# Changing an antibody Fv against a Hyphomicrobiales signal recognition particle protein

The binder covered a mostly helical surface of the target, a Hyphomicrobiales sequence annotated as signal recognition particle and possibly a single domain. Methionines and aromatic rings lay there among amide and acidic side chains. All structures and outcomes below were predicted by computation, and none was checked at the bench.

Target sequence: MNKLVMIGMTFLLLGANAQAQDFEMMQLAQNLGDVLASEEPCGLTYDQDAIAAFIADKVPADDMGFNSDLSTMTMGASYMFANMSGSQKTAHCAQTERVAKSYGFIQ

Starting Fv: VH: EVQLVESGGGVVQPGGSLRLSCAASGFDFELFPMSWIRQAPGKGLEWVSGISWSRNIAYYRDSVKGRFTISRDNSRKTLYLQMNSLRAEDTAVYYCARQMQGLFGPDFKSYWGQGTTVTVSS VL: DIVMTQTPLSLPVTPGEPASISCRSNQDLTAEFFGFYLEWYLQKPGQSPRLLIYKVFFRASGVPDRFSGSGAGTDFTLRISRVEAEDVGVYYCMQRKKAPPTFGQGTKVDIK

Predicted structure:
């Protein structure tokens, strides 16, 4: 009885932790991709060492898929930006600047 | 225009299986995470499963984990939900959705499909 | 799972007047990576849900400026500054800070 329950609990805990970590990394890749894709179109200039430090702090060293996810999200973000109106771009760039400051990419 | 069209719903007995499909058009499907969300009759919305874009990393609510499998075919621009070991509580309208994340919002008018109905009854 | 609780569950309104819907979570939705993962959706009668507000504050494309969102932490509000007849339907809040994403129970907005 306890062996089946323990096996089930262990499987659920491991699966829940892996799924929760993957979900968080996907959201980080999406948010970071949006911010990075918006640097040039929004007229911002990011500190490259700060970007590297941010990734080193937030992304586990053994996450071999994060850079691929980030590249895909940056491409998707560029697509969405290109489809914005001028007013939408203005509002988006204002938010991007706030988020980039929060991430430490600009002072 | 973004369109999402679900199909594959139907009536099945408990323990049965169904495969839902969602045909996507009007956007670069491969660049977006996708989700299945369901709504039981007279009830609210419930997120069921999601899948990442190119890496096909899948996420499930606990009550369907091990019974449902989400997948995508980027060349056919189609999202799938394989539903096995169906239960009465899985009865719902199932919506396909382009999942909003990041700083950009999705196009307001094209976020969700029209839904496909799954009925699990004896 | 994060539980989202909406109040009221039923909201009769008079066109031209303001309306307000509350959404409360049982866990703090403040994200470590800047942003608040709280969305509002409207499902009009006979239609699929559609996004109104994302990241607590931002209107989705094509959403009228009479809709606004506010809140932080565990308490969030959707406001309609002047209700119109086309605003009837069921409003849902949703969190996506933690898997699984979860919705509130819905608030049915109807004309008196």
């Amino acid at each position: 009885m306890n062996k089946l329950v323990m096996i089930g609990m262990t499987f659920l805990l491991l699966g829940a932790n892996a799924q929760a970590q993957d979900f968080e990394m996907m959201q980080l890749a999406q948010n970071l991709g949006d911010v990075l894709a918006s640097e040039e179109p929004c007229g911002l200039t990011y500190d490259q060492d700060a970007i590297a430090a941010f990734i080193a702090d937030k992304v586990p060293a053994d996450d071999m898929g994060f850079n691929s996810d980030l590249s895909t999200m940056t491409m998707g973000a560029s697509y969405m930006f290109a489809n914005m109106s001028g007013s939408q771009k203005t509002a988006h760039c204002a938010q991007t600047e706030r988020v980039a400051k929060s991430y430490g990419f600009i002072q | 225009e973004v369109q999402l069209v679900e199909s594959g719903g139907g009536v099945v007995q408990p323990g049965g299986s169904l495969r839902l499909s969602c045909a996507a058009s009007g956007f670069d499907f491969e660049l977006f995470p996708m989700s299945w969300i369901r709504q039981a009759p007279g009830k609210g919305l419930e997120w069921v499963s999601g899948i990442s874009w190119s890496r096909n990393i899948a996420y499930y609510r606990d009550s369907v984990k091990g019974r449902f499998t989400i997948s995508r075919d980027n060349s056919r621009k189609t999202l799938y939900l394989q539903m096995n070991s169906l239960r009465a509580e899985d009865t719902a309208v199932y919506y396909c959705a382009r999942q909003m994340q990041g700083l950009f919002g999705p196009d307001f008018k094209s976020y969700w499909g029209q839904g496909t109905t799954v009925t699990v009854s004896s | 799972d994060i539980v989202m609780t909406q109040t009221p569950l039923s909201l009769p309104v008079t066109p031209g007047e303001p309306a307000s819907i509350s959404c409360r979570s049982n866990q703090d939705l403040t994200a470590e990576f800047f942003g608040f993962y709280l969305e509002w959706y409207l499902q009009k009668p006979g239609q699929s849900p559609r996004l109104l507000i994302y990241k607590v504050f931002f209107r989705a494309s094509g959403v009228p400026d009479r809709f606004s969102g506010s809140g932080a932490g565990t308490d969030f509000t959707l406001r309609i500054s002047r209700v119109e007849a086309e605003d009837v339907g069921v409003y849902y809040c949703m969190q996506r800070k933690k898997a699984p994403p979860t919705f509130g129970q819905g608030t049915k907005v109807d004309i008196k």

Numbering runs sequentially along each chain. Binder residues carry VH or VL, and all others belong to the target. Each design was compared with the parent, the best design up to that point.

## Design 1

VH p.Leu31Gly / VL p.Tyr37Trp / VL p.Lys98Leu changed residues that had, respectively, packed on Gly76, hydrogen-bonded to Asn31 and grazed Phe23. The design underperformed the starting Fv in silico. No reliable complex was predicted, so the contacts could not explain the loss.

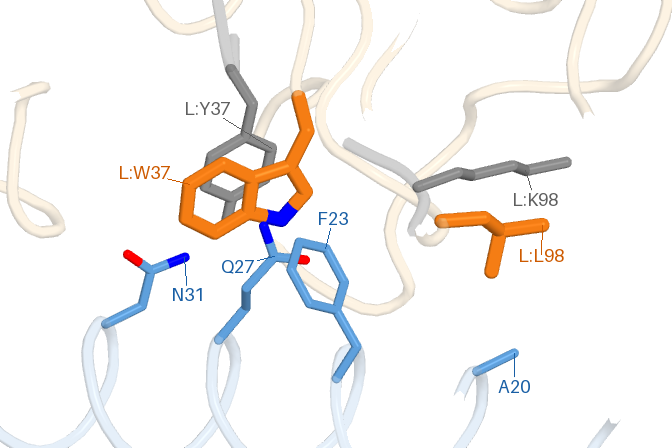
VL p.Tyr37Trp / VL p.Lys98Leu near Ala20, Phe23, Gln27 and Asn31, with old side chains gray, new ones orange and target residues blue. Each close-up shows one of several predicted models, with close polar atoms joined by dashes; the text goes by what most predictions agree on, which may be fewer bonds.

## Design 2

In VH p.Leu31Tyr / VL p.Phe34Gly / VL p.Ala99Val, the old residues had rested on Gly76, Val99 and Phe23. The modelled interface held level, and the parent stayed. VH Tyr31 added Thr72 and VL Val99 added Gln19, while VL Gly34 lost contact. Gains and losses may have cancelled.

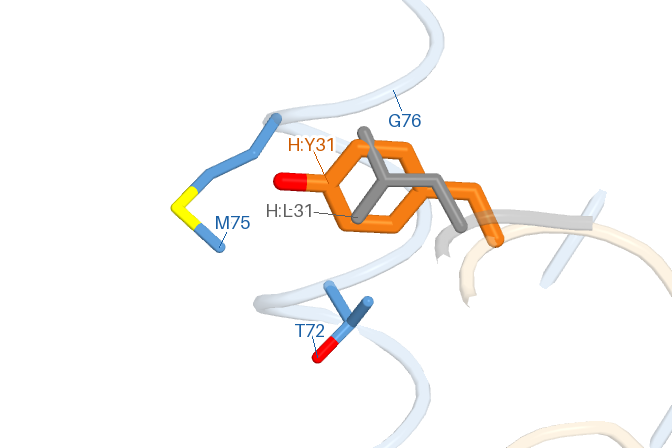
VH p.Leu31Tyr beside Thr72, Met75 and Gly76.

## Design 3

VH p.Pro33Lys / VH p.Arg98Gln / VL p.Arg96Lys replaced a proline brushing Gln30, an arginine without steady target contact, and an arginine whose backbone hydrogen-bonded to Gln27. The modelled interface deteriorated. The binder's placement was too uncertain to blame any one change.

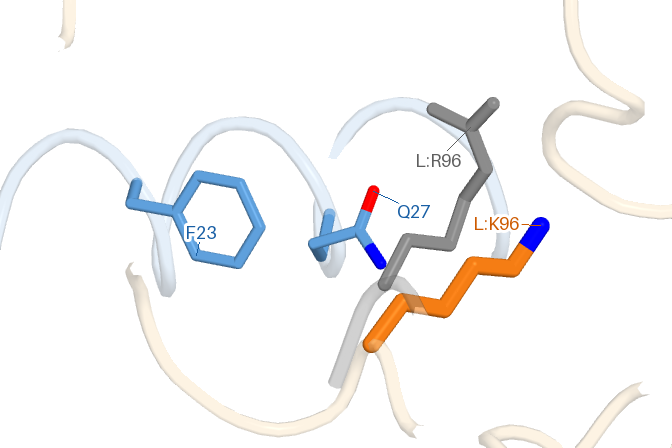
VL p.Arg96Lys with Phe23 and Gln27.

## Design 4

VH p.Asp28Pro altered a CDR-H1 aspartate lying against Tyr79. It outperformed the parent in silico and was kept. The proline stayed on Tyr79, joined by VH Phe27. VH Trp53 gained a hydrogen bond to Asp69, while VH Arg55 lost its salt bridge there. A rigid, nonpolar ring probably suited the aromatic surface better than a carboxylate.

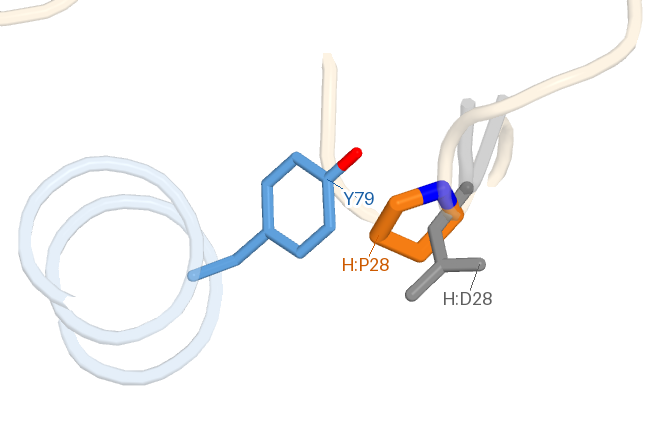
VH p.Asp28Pro beside Tyr79.

## Design 5

VH p.Phe27Val shortened the neighbouring residue on Tyr79. This underperformed in silico and was dropped. Valine hardly reached the tyrosine, and VH Phe32 also lost it, suggesting that the larger ring supported a cluster of contacts.

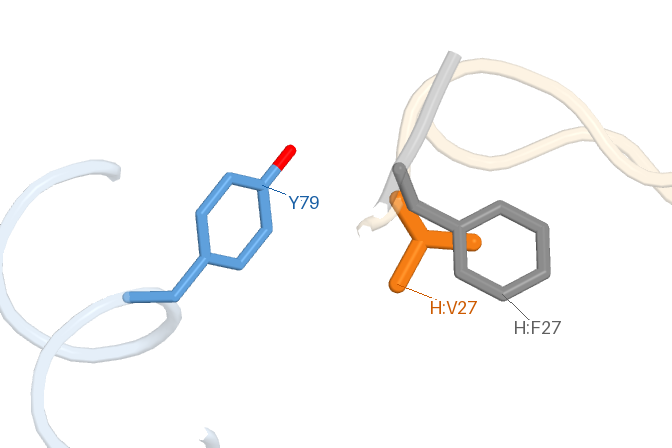
VH p.Phe27Val beside Tyr79.

## Design 6

VH p.Leu31Ser / VH p.Tyr59Val replaced a leucine on Met75 and Gly76, and a CDR-H2 tyrosine that covered Gln19, Asp22, Phe23 and Met26 and hydrogen-bonded to the Asp22 backbone. The modelled interface deteriorated. VH Ser31 hydrogen-bonded to the Thr72 backbone, and VH Val59 retained only Gln19 and Phe23. Reduced packing at either site could have been responsible.

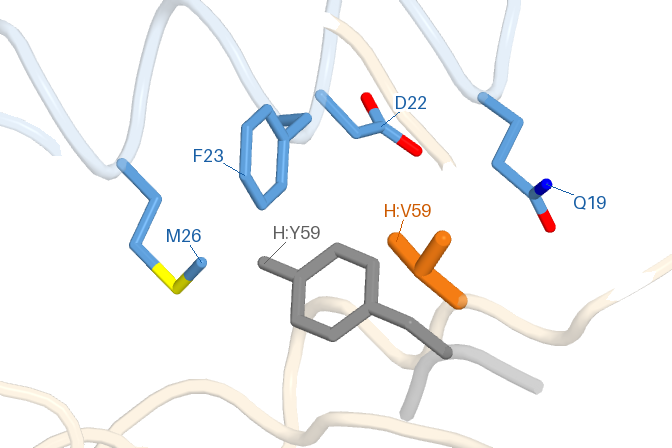
VH p.Tyr59Val with Gln19, Asp22, Phe23 and Met26.

## Design 7

VH p.Phe27Leu / VH p.Tyr59Asp exchanged the ring on Tyr79 and the ring spanning Gln19 to Met26. In silico, the pair underperformed by a wide margin. No dependable pose emerged. Lost aromatic surface, or a new negative charge near Asp22, were possible causes.

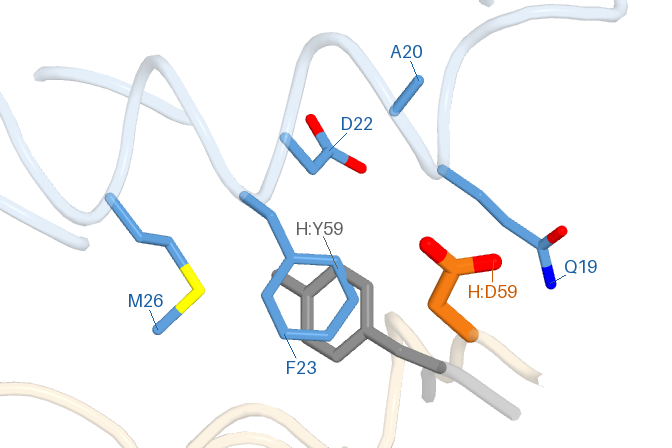
VH p.Tyr59Asp with Gln19, Ala20, Asp22, Phe23 and Met26.

## Design 8

VH p.Pro28Ser revisited the proline on Tyr79. The modelled interface deteriorated, so proline remained. Serine scarcely met Tyr79, and the bond from VH Trp53 to Asp69 disappeared. Like aspartate, serine presumably lacked proline's rigidity and nonpolar surface.

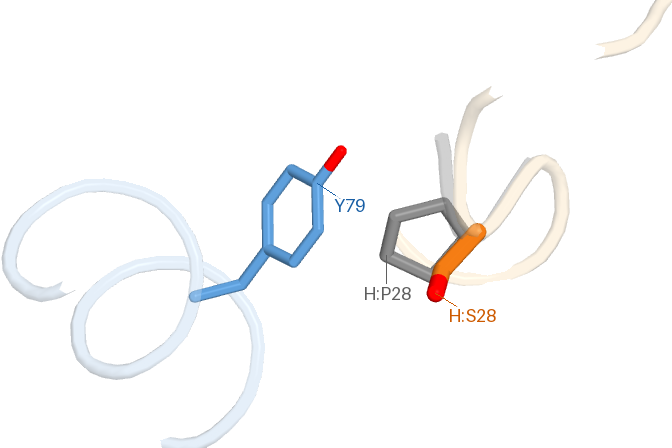
VH p.Pro28Ser beside Tyr79.

## Design 9

In VH p.Ser52Leu / VH p.Leu103Ala / VH p.Pro106Asn, the serine had grazed Met26 and the proline Met84. The leucine had packed on Asn31 and bonded to Asp34 through its backbone. Performance in silico was essentially unchanged, and the parent stayed. VH Leu52 packed on Met26, and VH Asn106 made no lasting contact. VH Ala103 kept the backbone bond, which evidently did not need a long side chain.

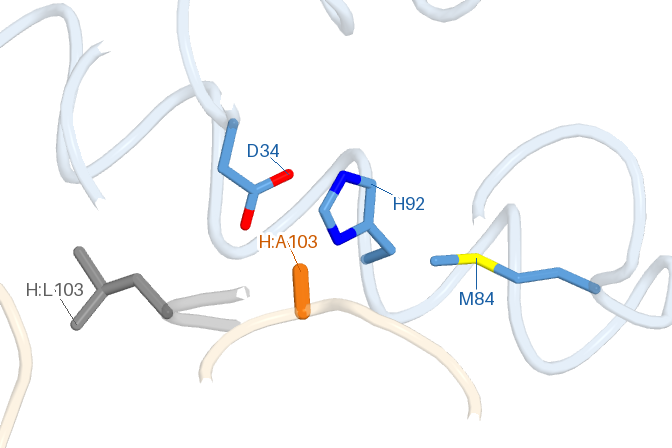
VH p.Leu103Ala with Asp34, Met84 and His92, the old binder superimposed on the new pose.

## Design 10

VH p.Trp53Pro / VH p.Phe108Tyr / VL p.Arg96Thr came next. The tryptophan had covered Met26, Asp69, Thr72 and Met73, hydrogen-bonding to Asp69. The phenylalanine had touched Met80, and the arginine's backbone had bonded to Gln27.

The modelled interface improved, making this the parent. VH Pro53 kept Thr72 and Met73, VH Tyr108 added Gln30, and VL Thr96 preserved the backbone bond. VH Leu31, VH Phe32 and VH Ile57 gained packing, though VH Tyr59 and VL Tyr37 lost hydrogen bonds. Removing bulk may have let neighbours settle closer, but no change was isolated.

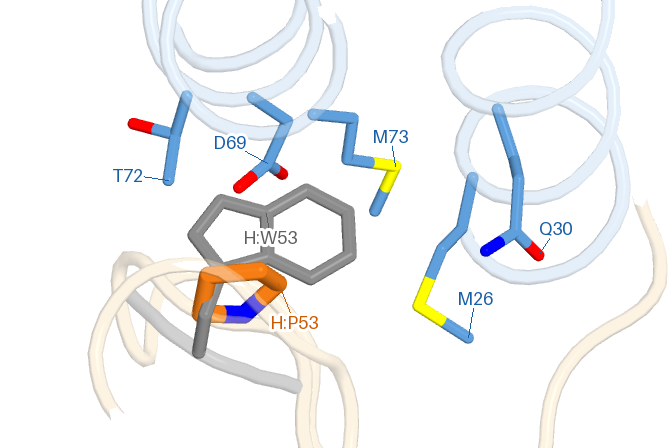
VH p.Trp53Pro with Met26, Gln30, Asp69, Thr72 and Met73.

## Design 11

VL p.Phe34Gly removed a CDR-L1 ring that by then only brushed Ser102. The design matched the parent in silico and was not kept. Glycine made no steady contact, and VH Tyr108 left Met80. The ring apparently contributed little in this parent.

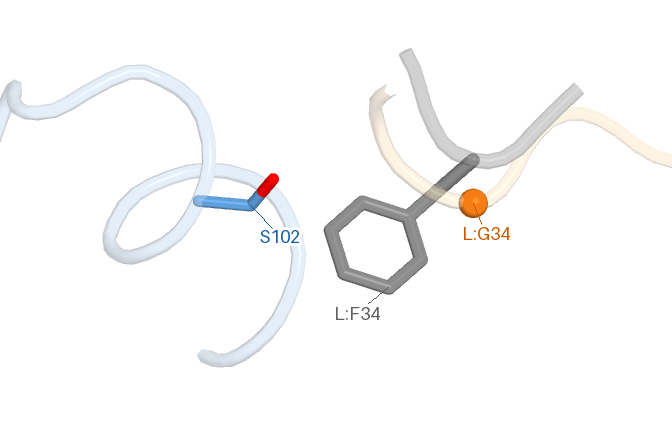
VL p.Phe34Gly beside Ser102.

## Design 12

VL p.Lys97Arg / VL p.Ala99Val changed a CDR-L3 lysine skimming Phe23 and Gln27, and an alanine on Phe23. Together they outperformed the parent in silico and were carried forward. The VL Arg97 backbone bonded to Gln27, and VL Val99 covered Gln19 and Phe23. VH Arg55 regained its Asp69 salt bridge and VH Tyr59 its Asp22 bond, while some VH packing was lost. Fuller coverage of this helix may have helped, although valine had also appeared in the neutral design 2.

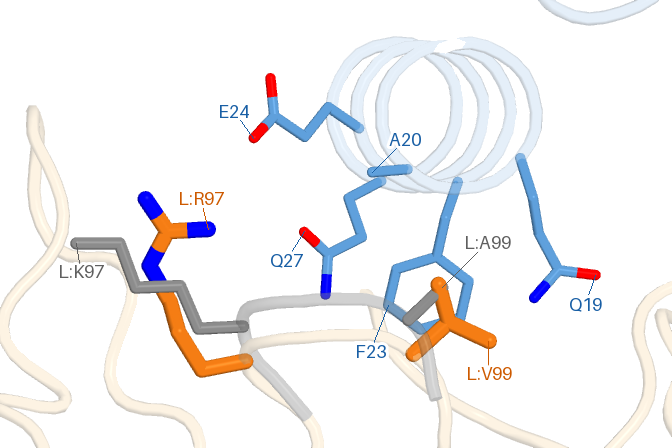
VL p.Lys97Arg / VL p.Ala99Val with Gln19, Ala20, Phe23, Glu24 and Gln27.

## Design 13

In VH p.Ser54Gly / VH p.Gln101Phe / VH p.Asp107Asn, the serine had hydrogen-bonded to Asp69. The glutamine had lightly touched Gln30 and Asn31, and the aspartate Met80 and Asn83. The modelled interface neither improved nor deteriorated, leaving the parent in place. VH Phe101 packed on Phe23, Met26 and Gln27, with a backbone bond to Gln30, and VH Asn107 bonded to the Asn83 backbone. Losing the serine's bond may have offset these gains.

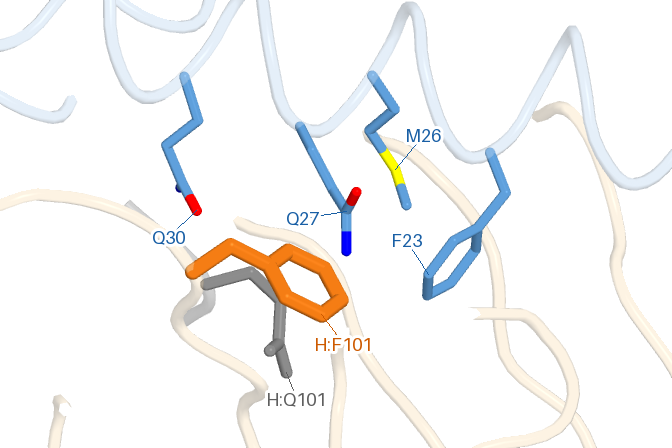
VH p.Gln101Phe with Phe23, Met26, Gln27 and Gln30.

## Design 14

VH p.Met100Tyr / VH p.Gln101Phe / VL p.Ala31Asn replaced a CDR-H3 methionine on Met80, the glutamine near Gln30 and Asn31, and an alanine without steady contact. The modelled interface improved, and all three were adopted. VH Tyr100 packed on Gln30 and Met80 and hydrogen-bonded to Asp34. VH Phe101 repeated its design 13 contacts, while VL Asn31 stayed off the target. The two rings plausibly outweighed lost CDR-L1 contacts, including a salt bridge to Lys58, but their shares were not separable.

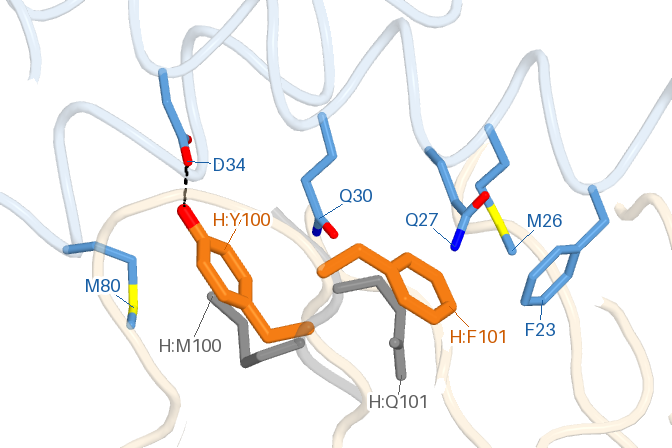
VH p.Met100Tyr / VH p.Gln101Phe with Phe23, Met26, Gln27, Gln30, Asp34 and Met80.

## Design 15

VH p.Leu31Tyr, this time alone, enlarged the residue on Thr72, Met75 and Gly76. It underperformed in silico, and leucine was retained. Tyrosine touched the same residues, so the contacts left the result unexplained.

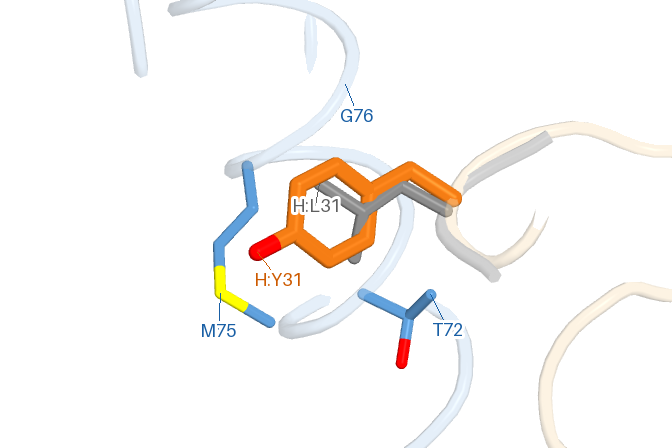
VH p.Leu31Tyr against Thr72, Met75 and Gly76.

## Design 16

In VH p.Phe32Ile / VH p.Phe104Thr / VH p.Pro106Asn, the first ring had covered Gly76, Tyr79 and Met80, and the second Asp34 and His92. The proline had grazed Met80. With these changes the modelled interface deteriorated, and the parent stood. VH Thr104 kept its neighbours, added Met84 and hydrogen-bonded to Asp34, but VH Ile32 and VH Asn106 had no steady contacts. Lost packing at VH position 32 seemed the likeliest cause, though it was not isolated.

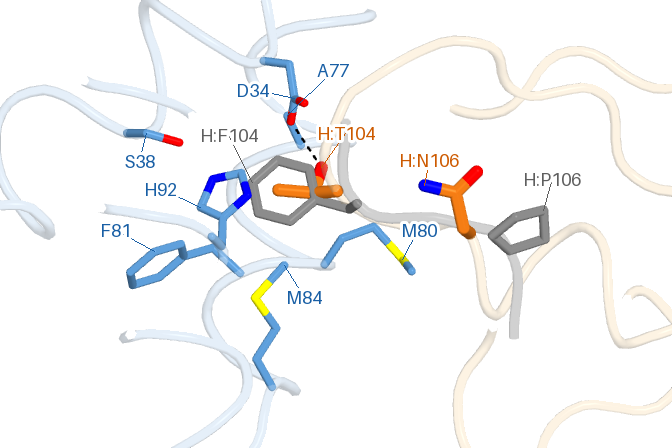
VH p.Phe104Thr / VH p.Pro106Asn with Asp34, Ser38, Ala77, Met80, Phe81, Met84 and His92.

## The resulting Fv

Design 14 was the best overall, combining the changes from designs 4, 10, 12 and 14. It far outperformed the starting Fv in silico, and its interface was predicted with confidence.

Final sequences: VH: EVQLVESGGGVVQPGGSLRLSCAASGFPFELFPMSWIRQAPGKGLEWVSGISPSRNIAYYRDSVKGRFTISRDNSRKTLYLQMNSLRAEDTAVYYCARQYFGLFGPDYKSYWGQGTTVTVSS VL: DIVMTQTPLSLPVTPGEPASISCRSNQDLTNEFFGFYLEWYLQKPGQSPRLLIYKVFFRASGVPDRFSGSGAGTDFTLRISRVEAEDVGVYYCMQTRKVPPTFGQGTKVDIK

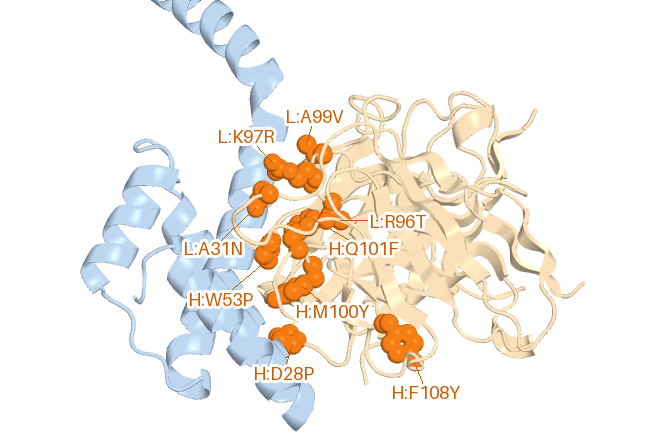
The final complex, with the target pale blue, the binder pale orange and side chains differing from the start as orange spheres.

## What the predictions favored

The clearest preferences lay around Tyr79, where single changes favored phenylalanine over valine at VH position 27 and proline over aspartate or serine at 28. Nearby, leucine beat tyrosine at VH position 31, and VH Phe32 spanned Gly76, Tyr79 and Met80.

On the helix bearing Gln19, Phe23 and Met26, the predictions favored broad packing from VH Tyr59, VH Phe101 and VL Val99. VH Tyr100 linked Gln30 and Met80, and compact VH Pro53 covered Thr72 and Met73. These preferences came from combined changes and were less certain.

The acidic residues took polar partners: VH Ser54 and VH Arg55 at Asp69, and VH Tyr100 and the VH Leu103 backbone at Asp34.

The predictions argued for avoiding smaller replacements for the rings at VH positions 27, 32 and 59, and possibly acid near Asp22. Extra hydrogen bonds did not rescue designs 6 and 16, which gave up packing on the helices.